# Minibinder design against an archaeal GINS subunit

The target was an archaeal protein containing a GINS subunit domain, and the binder was a helical miniprotein of 91 residues.

Target sequence: MTQEKDMTKVYEKLKKKHGLPDLNELDKEFNIGKLEETDLVLRFVVSKMSERLEQVSKILGDLIQPENNLSNMYEAEAFTDDEKKKIFELFKKLSYHHTQLVINDFEHSEDSAAELIKKTYKEWLEQKKEFLKILDKIKEAWKKETKSRLELGYFG

Starting binder: SILEEFFKHNAEYQRARFVVWEYAPDDKEVRKKYRDLRKAYKAALRFVVRAQYAGIDLDSNPKVRKKYKELSDEFNKRYGELQEALNKVLN

Predicted complex (target, then binder):
Amino acid sequence: MTQEKDMTKVYEKLKKKHGLPDLNELDKEFNIGKLEETDLVLRFVVSKMSERLEQVSKILGDLIQPENNLSNMYEAEAFTDDEKKKIFELFKKLSYHHTQLVINDFEHSEDSAAELIKKTYKEWLEQKKEFLKILDKIKEAWKKETKSRLELGYFG
Amino acid sequence: SILEEFFKHNAEYQRARFVVWEYAPDDKEVRKKYRDLRKAYKAALRFVVRAQYAGIDLDSNPKVRKKYKELSDEFNKRYGELQEALNKVLN
Repeated sequence: MTQEKDMTKVYEKLKKKHGLPDLNELDKEFNIGKLEETDLVLRFVVSKMSERLEQVSKILGDLIQPENNLSNMYEAEAFTDDEKKKIFELFKKLSYHHTQLVINDFEHSEDSAAELIKKTYKEWLEQKKEFLKILDKIKEAWKKETKSRLELGYFG
Repeated sequence: SILEEFFKHNAEYQRARFVVWEYAPDDKEVRKKYRDLRKAYKAALRFVVRAQYAGIDLDSNPKVRKKYKELSDEFNKRYGELQEALNKVLN
């Protein structure tokens, strides 16, 4: 009970010290959740941000290079070649942020972590808009397949 | 198997796409033949994906094998046409 309250107080002190985003806003974007206890609160926040960016980067990477995965191949072909170029540019931006977060997790300093959290959060809010548009096209591609299933029934 | 044959076509398609964009990005005939090849590729991909999600055995059903053969033949035709168009530009 008091441990969760203490963790929130720790973040609020760090927020004031470094000008960090509101924890609730970070939680909405990166699923920070609540931990019972840690001495390195900002390291934990960095790790959660890294997890989200890794997930997003994997989705984008699979669209660029689907290999021999039918689902990835199908999703990739919902996009034009020009759109794939834009996806690659977004992938590069997110990979850069992810790498910075991973480096910080190995070399952690509070000041470095705070600066990365602020920069990454600000840039993510714009990059998320592009990513959600990409997800919407993937959703629409699969929606078409749901409607087309009846056309294959005459083979079976 | 049909899936293995399709993966071979995917490799051919991806290489052709790379060659078009690297060596002949502005040639009208090449781009037209590339679009035709892409259409054939997408038709084969869509068929294989739909059959997989419907649980259809691609290799044992004669009607499925026939339909895939038609799609594969169309892909090979368009692939050859693109190679001819590329040869004219690159030679």

The site ran from a loop near target N68, along helical surface bearing L70, M73, Y74, E77 and D81, to the C-terminal region around E145 and F155. All structures and binding effects described here came from computational prediction, not experiment. Each candidate was built on the reference, meaning the best design so far, and compared with it.

## Candidate 1: F7E/Q14M

The F7E/Q14M variant was predicted to bind less tightly than the reference, the starting design. In binder helix 1, F7 had covered target N68, L70 and M73, whereas glutamate reached only N68. M14 merely grazed target I64, Q65 and P66, probably too little to offset uncovering two hydrophobic side chains.

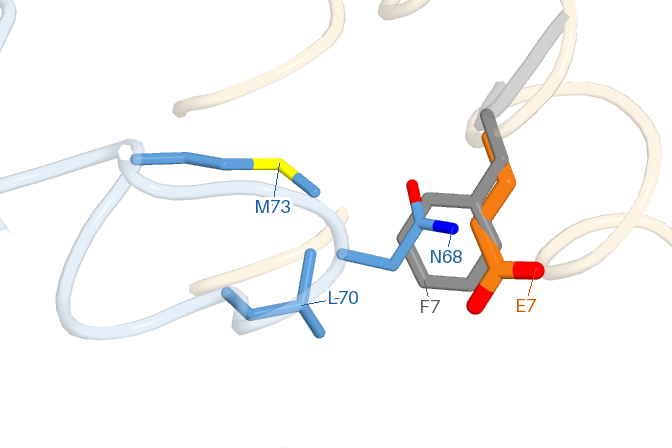
F7E near target N68, L70 and M73, with the old side chain gray, the new one orange and target residues blue. The close-ups each come from a single predicted structure, whose polar contacts are dashed; the text follows the consensus of the predictions, so the two can differ.

## Candidate 2: Y41R

The Y41R variant was modelled as a weaker binder. In helix 2, arginine replaced the tyrosine's packing against target E77 with a salt bridge. However, binder R38 switched its own bridge from E77 to target D81, K42 left E77, and L45 left target Y74. The new charge pair apparently did not repay the lost packing.

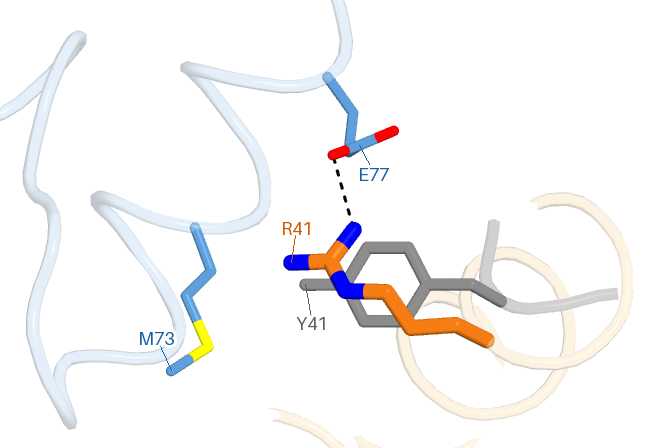
Y41R near target M73 and E77.

## Candidate 3: F7Y

F7Y was flagged as probably tighter than the reference and was carried forward. Tyrosine kept the ring against target N68, L70 and M73. Binder N10 gained a hydrogen bond to the target P66 backbone, and W21 reached target K84. The added hydroxyl had no evident partner, so its benefit may have been indirect.

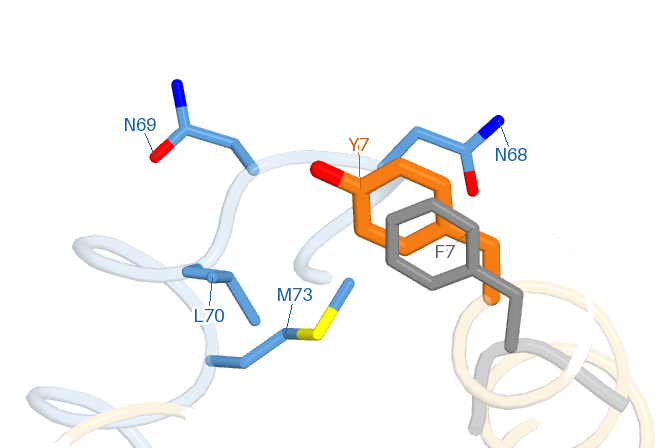
F7Y near target N68, N69, L70 and M73.

## Candidate 4: Y13K/R17L

Y13K/R17L compromised predicted affinity. In helix 1, K13 formed a salt bridge with target E77 but placed a positive charge near target K84. L17 shed the arginine's own repulsion with K84 and lay against target D81, but gave up a hydrogen bond to the target I64 backbone. Binder N10, Y34 and R50 also lost hydrogen bonds, and neither substitution could be blamed alone.

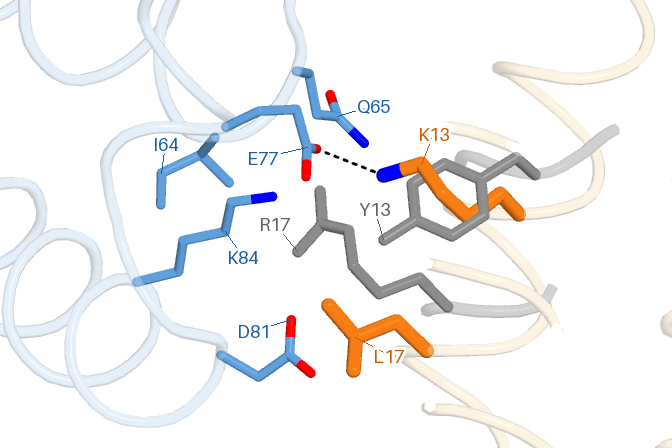
Y13K and R17L near target I64, Q65, E77, D81 and K84.

## Candidate 5: Y7Q/R17K

For Y7Q/R17K, the computed verdict was unfavorable. K17 reproduced the arginine's bond to the target I64 backbone, and binder R38 gained a bridge to target D81. Q7, however, lost target L70 and M73 and only brushed N68. As with F7E, removing the ring was the likelier cause.

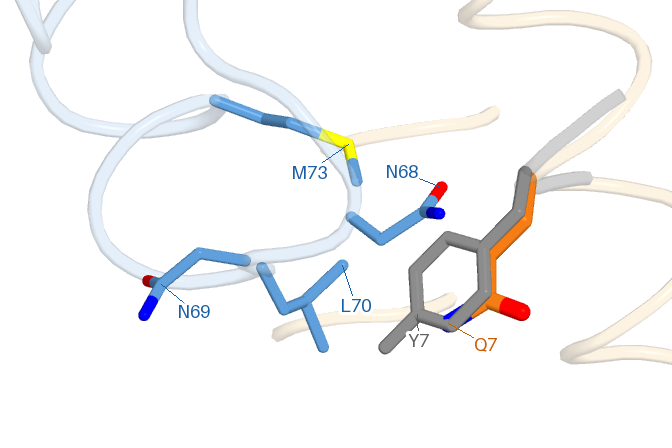
Y7Q near target N68, N69, L70 and M73.

## Candidate 6: R17Q/R50H

R17Q/R50H weakened predicted affinity. Q17 lost the bond to the target I64 backbone, while binder N10 and Q14 both released target P66. In helix 2, H50 traded a salt bridge with target E145 for a hydrogen bond and touched target L152, and binder R46 took over bonding to target S148. Either substitution could have been responsible.

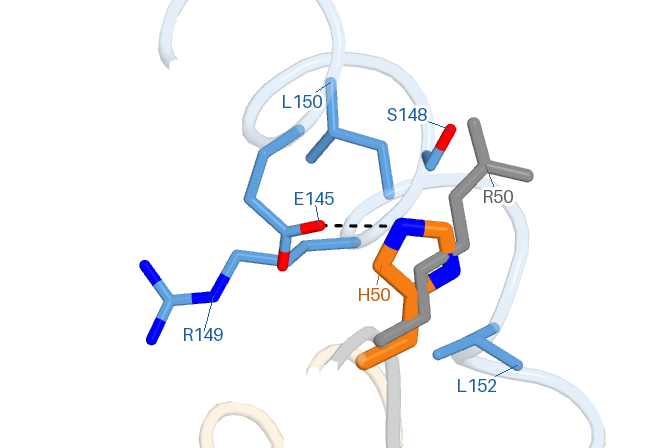
R50H near target E145, S148, R149 and L152.

## Candidate 7: R38K/R50H

The R38K/R50H variant was expected to bind more tightly and became the reference. In helix 2, R38 had bridged to target E77 and bonded to the F79 backbone, but sat near the like-charged target K84. K38 bridged to target D81 without that repulsion. H50 hydrogen-bonded to target E145 and rested against R149 and F155. Neither substitution was isolated, but histidine's presence here cast suspicion on R17Q in the previous candidate.

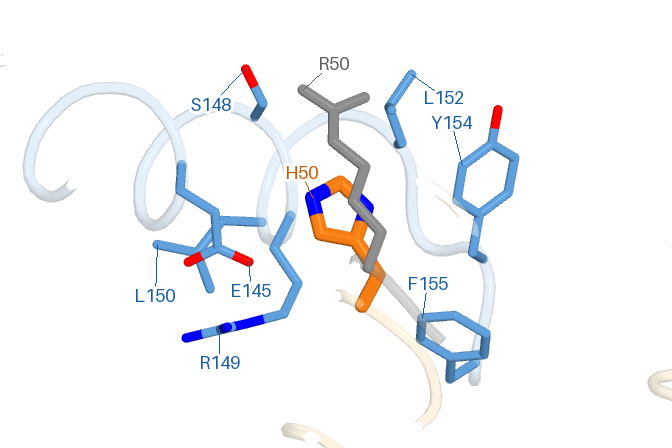
R50H near target E145, S148, R149, L152 and F155.

## Candidate 8: F18W

The F18W variant was a stronger binder in the model and was kept. In helix 1, phenylalanine had only skimmed target I64 and Q65. The larger indole settled against target I64 and F88 and hydrogen-bonded to Q65. Tryptophan's broad surface and ring NH plausibly suited this partly hydrophobic, partly polar spot.

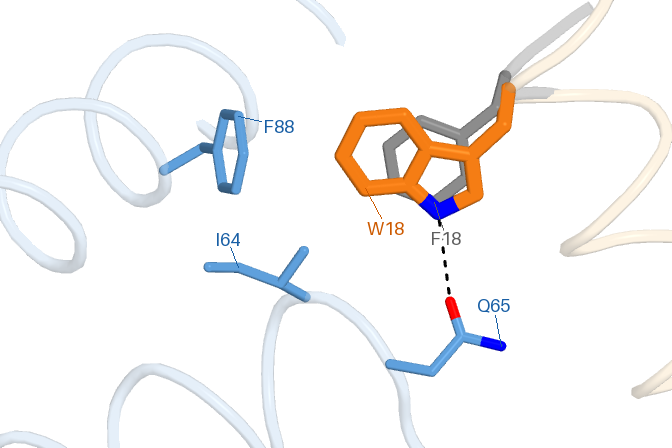
F18W near target I64, Q65 and F88.

## Candidate 9: F47L

F47L was flagged as probably indistinguishable from the reference, which stayed in place. The helix 2 phenylalanine had touched target L152, whereas leucine found no lasting partner, and binder H50 slipped off target S148. These contacts apparently contributed little.

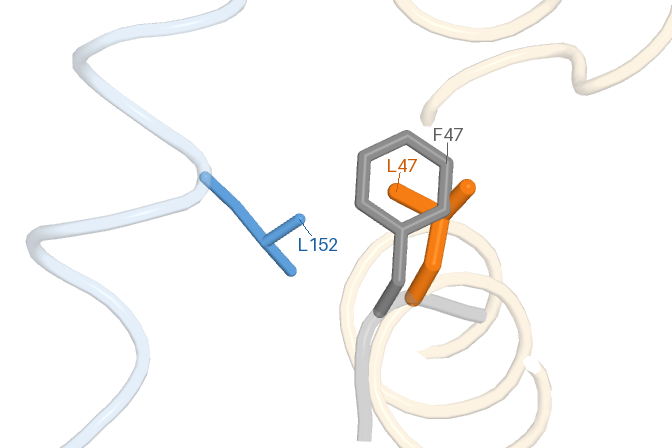
F47L near target L152.

## Candidate 10: Q14L/R46Y

Q14L/R46Y boosted predicted affinity, and both substitutions were carried forward. L14 met target P66 as glutamine had, but offered the proline ring a nonpolar partner. In helix 2, R46 had lacked a persistent contact in the reference, while Y46 lay against target Y74. Better hydrophobic burial was a reasonable explanation, though the credit could not be divided.

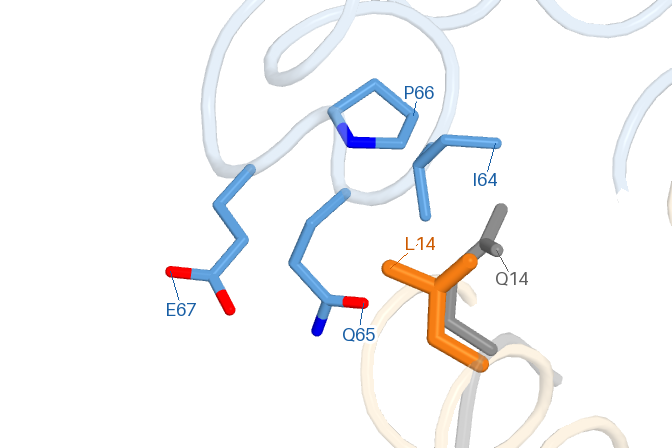
Q14L near target I64, Q65, P66 and E67.

## Candidate 11: F6M

For F6M, the computed verdict was neutral, and it was not adopted. In helix 1, methionine kept target M73 but lost L70. Binder Y46 gained a hydrogen bond to the target E77 backbone and H50 one to target E145, which may have compensated.

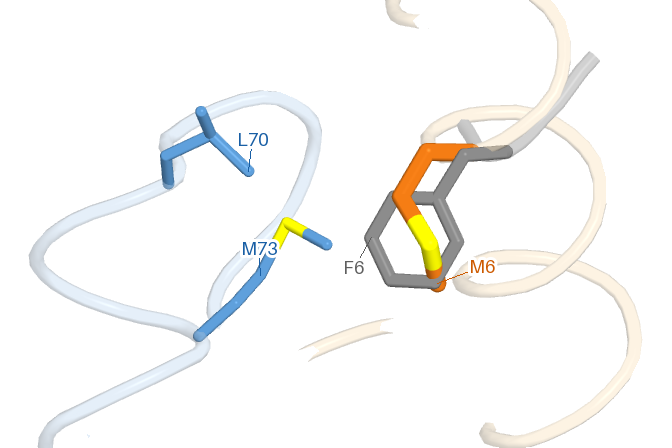
F6M near target L70 and M73.

## Candidate 12: I56K/K63N

I56K/K63N left predicted affinity as it was, and the reference stood. Binder I56, in a loop, and K63, in helix 3, had both leaned on target F155. K56 only grazed F155 and G156, N63 made no stable contact, and binder K67 also let go. This grip on the target's tail therefore seemed dispensable.

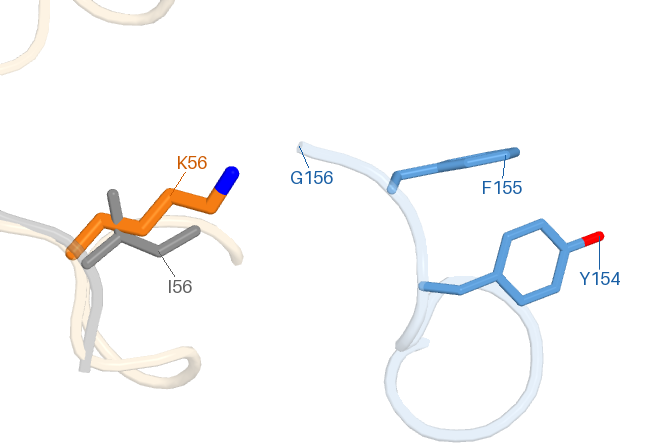
I56K near target Y154, F155 and G156.

## Candidate 13: L45I/Q52K

The L45I/Q52K variant was expected to bind as well as the reference and did not replace it. Both helix 2 positions kept their partners, I45 against target M73 and E77, and K52 against target L70, presumably through its aliphatic stem. Binder K42 and V48 lost packing, while N10 gained a bond to the target N68 backbone.

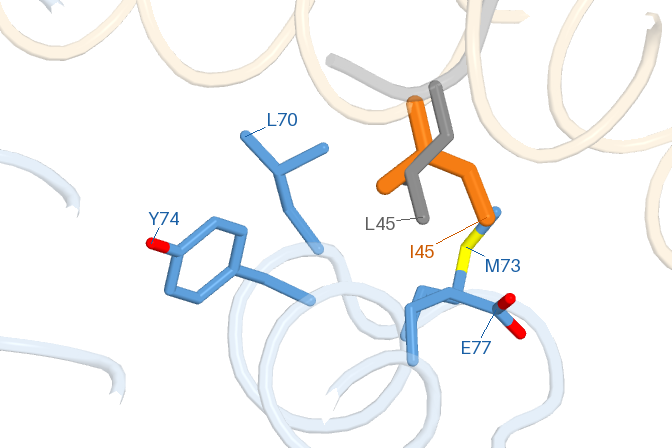
L45I near target L70, M73, Y74 and E77.

## Candidate 14: W21Y/I56L

The W21Y/I56L variant was modelled as a weaker binder. L56 still touched target F155. In helix 1, Y21 preserved the hydrogen bond to target D81 and contact with K85, but lost K84. Nearby, binder W18 lost target I64, Q65 and F88 altogether. Since position 56 had tolerated lysine, the smaller ring at 21 was the likelier cause, perhaps by unseating W18.

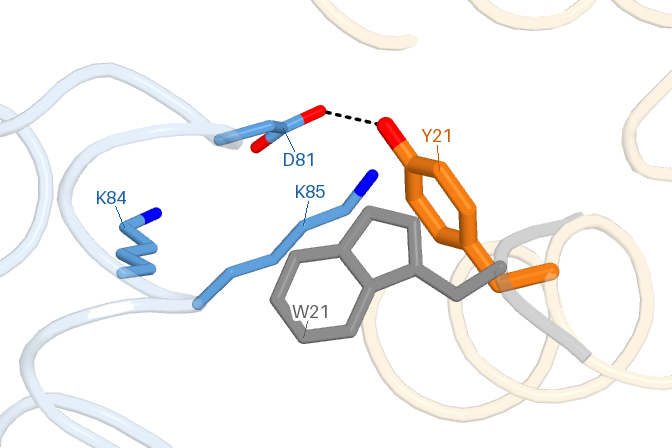
W21Y near target D81, K84 and K85.

## Candidate 15: Y46L/V49A

Y46L/V49A was flagged as probably indistinguishable from the reference and was not kept. In helix 2, L46 maintained contact with target Y74, while A49 retained L70 but no longer reached Y74. Binder Y53 gained contacts with target E145 and the S71 backbone, possibly balancing packing lost by A49, K42 and H50.

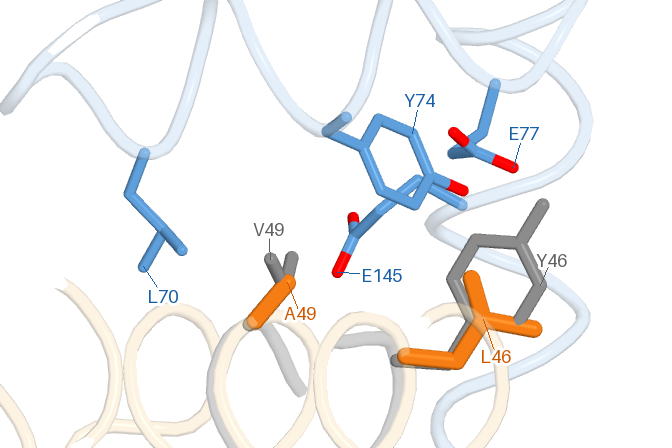
Y46L and V49A near target L70, Y74, E77 and E145.

## The final design

The best design was candidate 10, carrying F7Y/Q14L/F18W/R38K/R46Y/R50H. It was predicted to bind far better than the starting design, with a confidently modelled interface.

Final binder: SILEEFYKHNAEYLRARWVVWEYAPDDKEVRKKYRDLKKAYKAALYFVVHAQYAGIDLDSNPKVRKKYKELSDEFNKRYGELQEALNKVLN

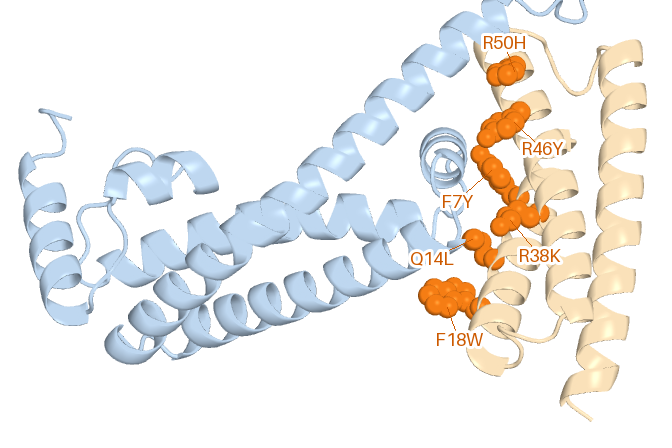
The final complex, with the target pale blue, the binder pale orange and side chains that differ from the start as orange spheres.

## What this target wants

The predictions favored an aromatic ring at binder position 7, preferably tyrosine, over target L70 and M73. They also favored tryptophan at 18 against target I64, Q65 and F88, probably supported by tryptophan at 21. Around target D81, the best design placed hydrogen bonds from binder W21 and Y34 and a salt bridge from K38. Binder 17 seemed to need a long donor reaching the target I64 backbone, despite the nearby target K84.

Hydrophobic side chains at binder 14 and 46, facing target P66 and Y74, were favored as a pair, as were K38 and H50. Binder positions 6, 45, 47, 49, 52, 56 and 63 tolerated the replacements tried.

The predictions argued against trading the rings at 7 or 41 for flexible polar or charged side chains, even for a salt bridge to target E77. Less certainly, because these substitutions came in pairs, they discouraged leucine or glutamine at 17 and a smaller ring at 21.